The target was a bacterial YigZ family protein.

Target sequence: MTPITKPAEFQVTEQRSRFLAEARPAASLDEIKGVVAAKRKKLRKANHHVWACRFHDDQGRLVEQARDDGEVGRPGMALLELLRHEDLEGMLIVSRIFGGVKLGPGGVKRAFRAAAQGALGKLGARR

Starting nanobody, numbered sequentially along the chain: EVQLVESGGGLVQAGESLRLSCAASGSISKFLILGWYRQPPGKQREGVAAIFRDDTKLYAESVKGRFAISKANAKNTVYLQMNSLRPEDTAVYYCKVTYKLIDYWGQGTQVTVSS

All structures and binding effects here were computed rather than measured, and they may be mistaken.

The first mutant carried K57→T, in the binder's CDR2, where the lysine had no steady contact with the target. With this substitution, the binder was predicted to grip the target about as well as its parent, the starting design. Threonine made no lasting contact either, which probably explained the indifference. K57 was retained.

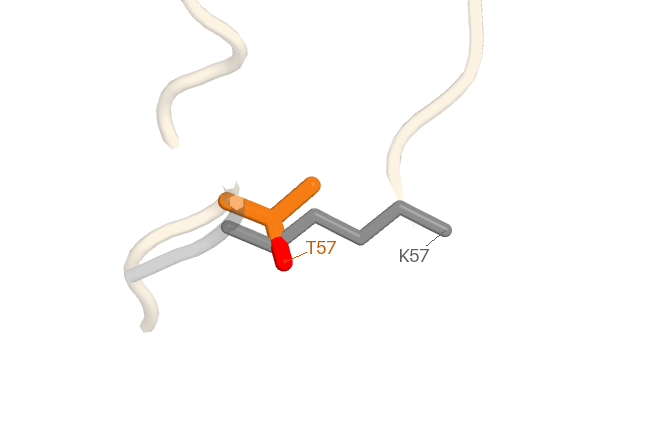
The binder's K57→T site, with the old side chain in gray, the new one in orange and no target residue (blue in close-ups) near enough to be drawn. Throughout, dashed lines are the polar contacts of just the one model drawn; only those that persist from model to model count as bonds in the text.

R53→I replaced a CDR2 arginine that lay against target H85, hydrogen-bonded to it and formed a salt bridge with target E86. When the binder carried this substitution, its predicted affinity fell steeply. No reliable binding arrangement emerged. A short, branched hydrocarbon probably lacked both the reach and the polar groups to engage this patch, and R53 stayed.

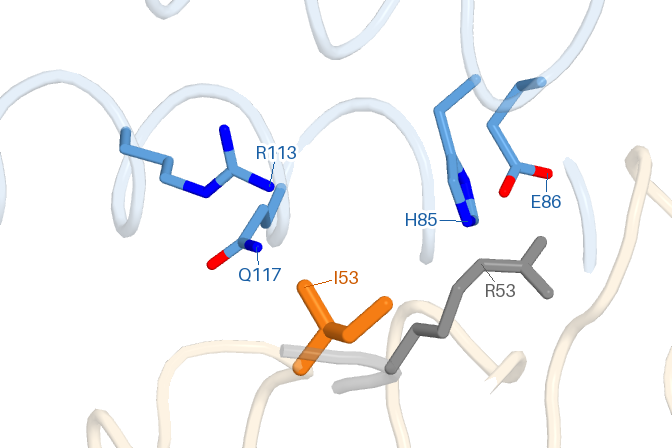
R53→I, shown with target H85, E86, R113 and Q117.

In CDR1, L32→Y altered a leucine that rested against target E86 and L120. According to the prediction, this mutant bound far worse than the parent, and it was set aside. It could not be placed on the target with confidence. The larger ring may have been hard to accommodate in this parent's orientation, although no dependable contacts were available to show that.

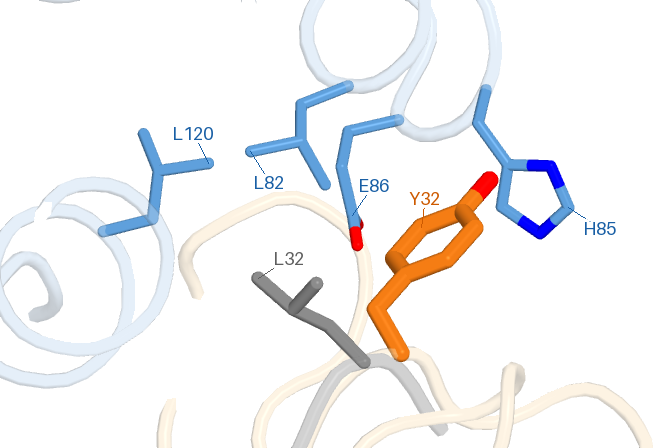
L32→Y, shown with target L82, H85, E86 and L120.

L32→K put a positive charge in place of the same leucine, beside target E86 and L120. Introduced into the binder, it gave a severely compromised computed affinity, and the parent stood. The complex had no well-defined geometry. A nearby glutamate was thus no guarantee that lysine would suit, perhaps because the site also called for a broad nonpolar surface.

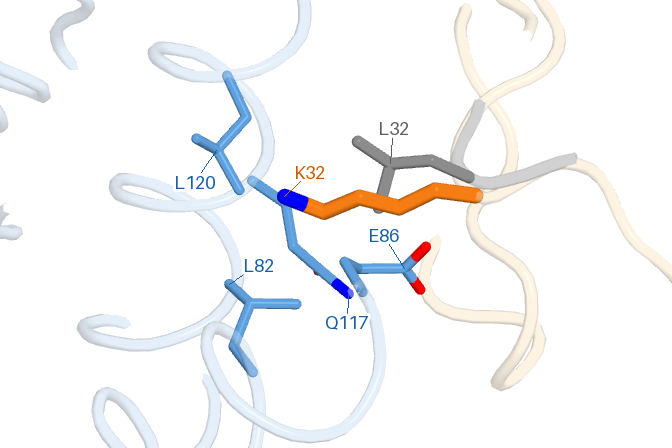
L32→K, laid onto the parent's pose, with target L82, E86, Q117 and L120.

L58→Y enlarged a CDR2 leucine that touched F10, on a strand of the target. With tyrosine here, the binder was expected to bind much less avidly. The model found no convincing way to seat it. Although aromatic rings often pair well, the space beside target F10 may have been too tight for one, and L58 was kept.

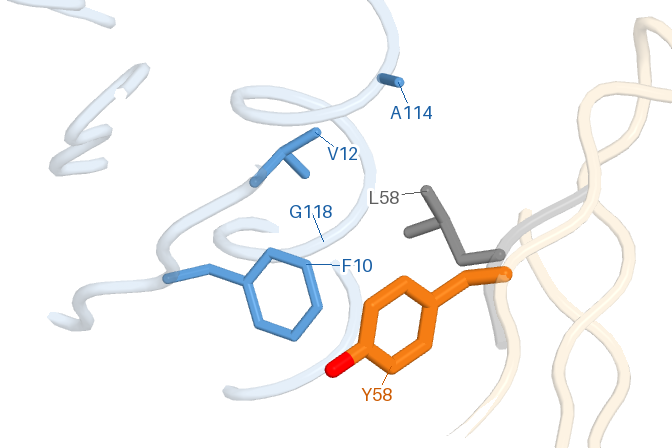
L58→Y, shown with target F10, V12, A114 and G118.

In CDR3, D103→W replaced an aspartate that sat against target G124 and shared a backbone-to-backbone hydrogen bond with target A125. Set against the parent, the mutant came out worse in predicted binding and was dropped. Its placement was uncertain. Tryptophan has the same backbone groups, so its bulk or the loss of the negative charge was the likelier cause.

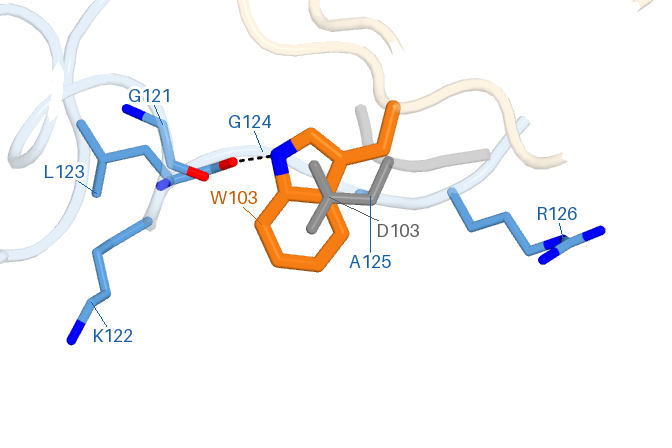
D103→W, shown with the target stretch from G121 to R126.

Y104→W changed the neighbouring CDR3 residue, a tyrosine that leaned on target R127. With this substitution, the modelled binder gripped the target better. The tryptophan itself had no steady partner, but the binder shifted. Its framework residue Y37 gained a hydrogen bond to the backbone of target G121, its D103 formed a salt bridge with target K122, and its R45 no longer lay near the like charge of target R126. In exchange, binder L101 lost its backbone hydrogen bond with target A125, and D103 left target G124. The benefit therefore seemed indirect. This mutant became the parent.

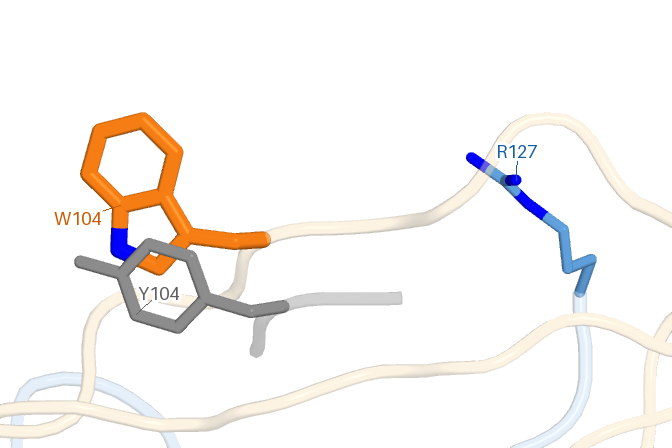
Y104→W, shown with target R127.

L58→R was made in this new parent, where the leucine contacted target F10, A114 and L123. Once the binder carried arginine there, its computed affinity dropped sharply, and no trustworthy pose remained. Those target residues formed a nonpolar patch, where burying a long, charged side chain would probably have been costly. The leucine stayed.

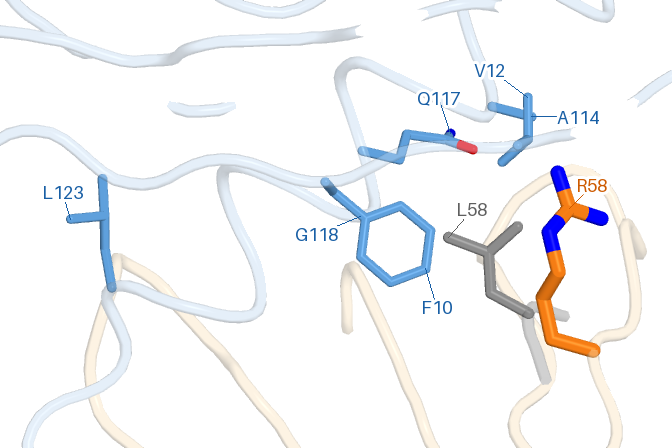
L58→R, shown with target F10, V12, A114, Q117, G118 and L123.

Y99→R replaced a CDR3 tyrosine that had no consistent contact with the target. The prediction had this mutant binding better than the parent. R99 formed a salt bridge with target E86, and the pose moved. Binder K100 gained a backbone hydrogen bond to that glutamate, binder L32 met target Q117, and binder R53 gained a hydrogen bond to target H85 while giving up its own bridge to E86. The links from binder Y37 to target G121 and from binder D103 to target K122 were also lost. The added charge plausibly favored a better arrangement around E86, and R99 was carried forward with W104.

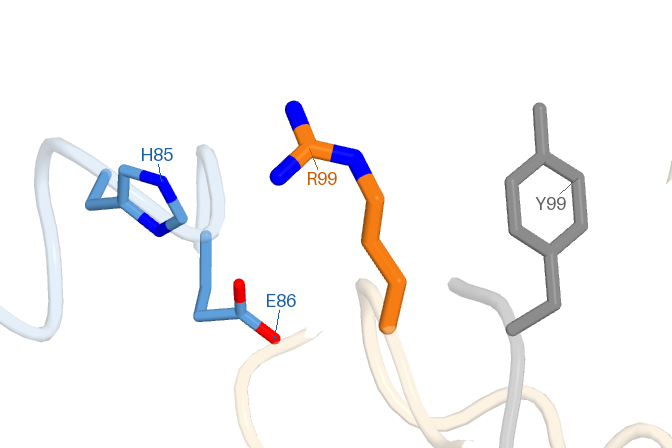
Y99→R, shown with target H85 and E86.

K100→L changed the CDR3 lysine that now lay along target E86 and made a backbone hydrogen bond to it. In the binder, this substitution left the predicted affinity badly compromised. Leucine only grazed target T2. Binder R53 abandoned target H85 and paired with E86 again, while binder L32 lost target Q117. The lysine's long, positive side chain had apparently helped to organize this whole region, and it was retained.

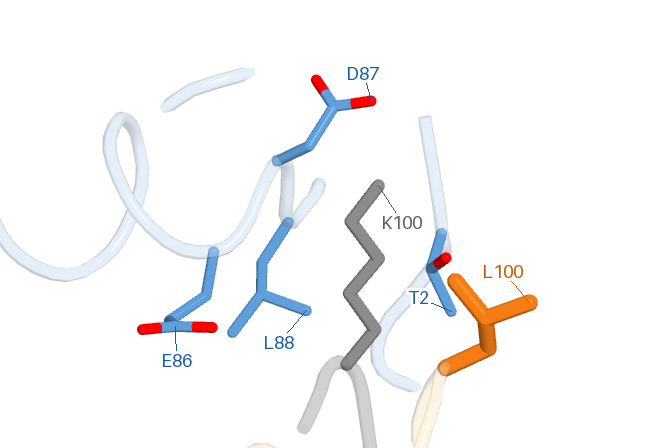
K100→L, shown with target T2, E86, D87 and L88.

R53→Y replaced an arginine that, in the current parent, touched and hydrogen-bonded to target H85. With tyrosine, the binder seemed likely, by prediction, to bind much as before. The ring still rested on H85, without the hydrogen bond, and binder E1 gained a salt bridge with target R127. Taken with the isoleucine result, this suggested that reaching H85 mattered more than charge, though the two mutants had different parents. The substitution was not adopted.

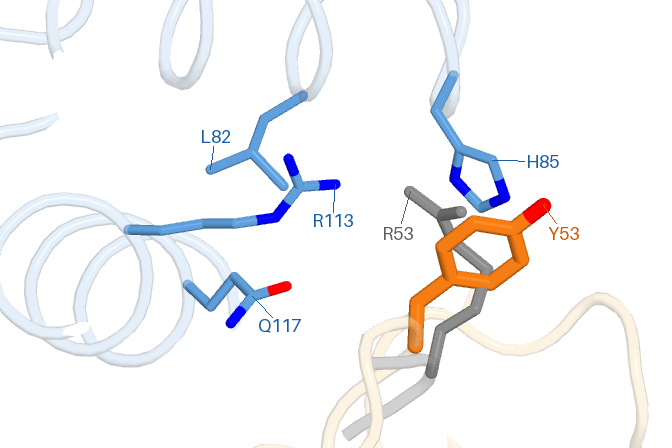
R53→Y, shown with target L82, H85, R113 and Q117.

L32→Y was then made in the parent carrying R99 and W104, where the leucine touched target E86, Q117 and L120. Compared with that parent, the mutant came out better in predicted binding. Tyrosine lay against target H85 and E86 and hydrogen-bonded to target Q117. As the binder resettled, its I33 reached target L120, and its Y37 met target L123 and regained the bond to the G121 backbone, although R99 lost its salt bridge. The same substitution had been very damaging in the starting design, so the intervening changes in pose had probably made room for the ring. Y32 joined the parent.

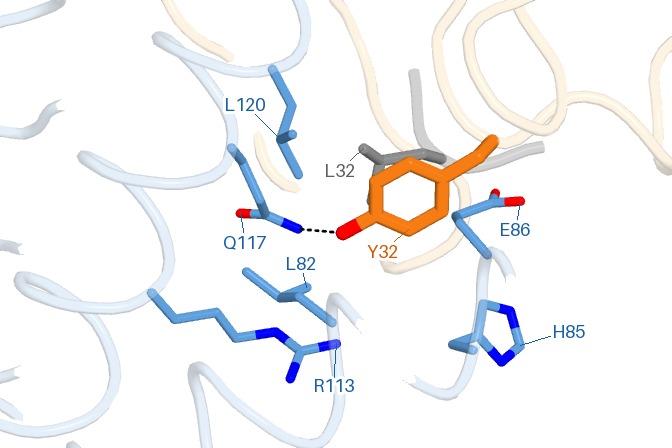
L32→Y, shown with target L82, H85, E86, R113, Q117 and L120.

Y32→V exchanged that tyrosine, with its contacts to target H85, E86 and Q117, for a small branched residue. With valine, the binder was predicted to grip the target far worse. V32 still touched E86 and Q117, but neither reached H85 nor made the hydrogen bond. In the shifted pose, binder I33 lost target L120 and G121, and binder Y37 lost its bond to G121. New contacts from binder F52 and L58 to target A114 and V12, respectively, and a restored R99 salt bridge apparently could not compensate. Valine was probably too short, and Y32 remained.

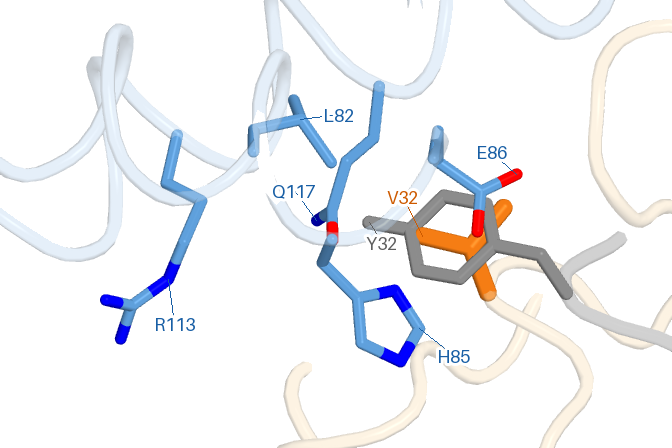
Y32→V, shown with target L82, H85, E86, R113 and Q117.

Y59→F removed the hydroxyl from a CDR2 tyrosine that only brushed target F10. When the binder carried it, the expected affinity held steady. Phenylalanine met F10 just as lightly, suggesting that the hydroxyl contributed little at this edge of the interface. The parent was unchanged.

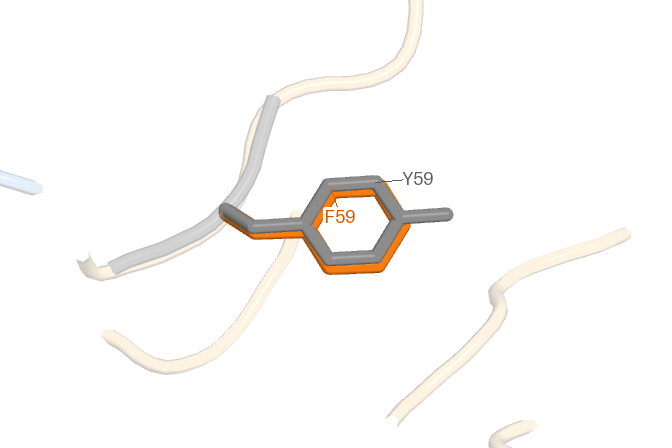
Y59→F, with no target residue close enough to be drawn.

L58→F replaced the leucine now nestled among target F10, A114, Q117 and L123. According to the prediction, the mutant bound far worse than the parent, and it had no dependable pose. Phenylalanine kept the position nonpolar, so hydrophobicity alone appeared insufficient. Tyrosine, arginine and phenylalanine are all larger than leucine, which made limited space the simplest inference. L58 stayed.

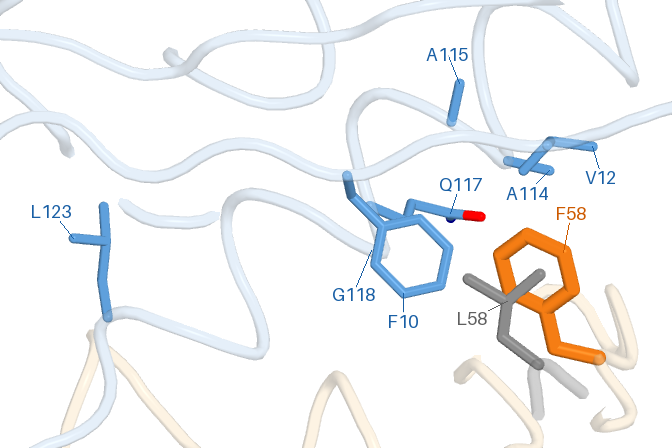
L58→F, shown with target F10, V12, A114, A115, Q117, G118 and L123.

The best design overall was L32→Y + Y99→R + Y104→W. It was predicted to bind far better than the starting nanobody, and its interface was modelled with confidence.

Final sequence: EVQLVESGGGLVQAGESLRLSCAASGSISKFYILGWYRQPPGKQREGVAAIFRDDTKLYAESVKGRFAISKANAKNTVYLQMNSLRPEDTAVYYCKVTRKLIDWWGQGTQVTVSS

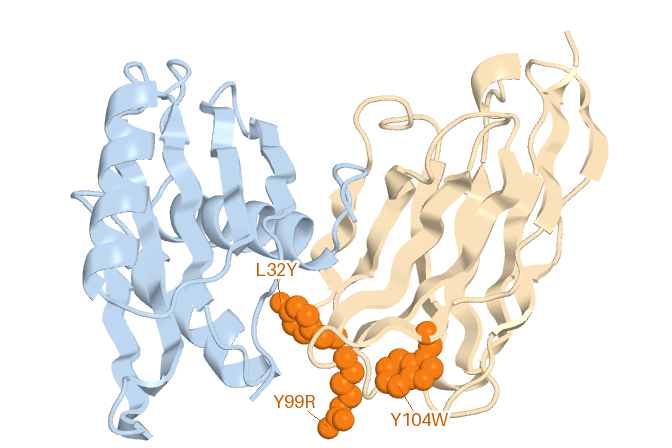
The whole final complex, with the target in pale blue, the binder in pale orange and the side chains that differ from the start as orange spheres.

The predictions favored a binder that combined closely fitted nonpolar contacts with polar ones along the target's helices. Binder position 58 suited leucine, set against target F10, A114, Q117 and L123. Around target H85 and E86, the preferred binder residues were tyrosine at 32, lysine at 100 and a side chain at 53 able to reach H85, either arginine or tyrosine. Aspartate was preferred to tryptophan at 103, and it paired with target K122 in the final model. Binder R99 and W104 each helped when introduced, yet neither held a steady contact at the end, so their value may have lain in setting the pose.

Other binder residues contributed to the final interface but were never varied. I33, Y37 and A50 covered target L120, G121 and L123, while L101 met target I4 and L88. Binder F52, D54 and T56 surrounded target Q117, with D54 also forming a salt bridge to target R113.

The predictions disfavored larger residues at binder position 58, lysine or valine at 32, isoleucine at 53 and leucine at 100. They also warned against judging a side chain apart from its parent, since tyrosine at 32 was favored only after R99 and W104 were in place.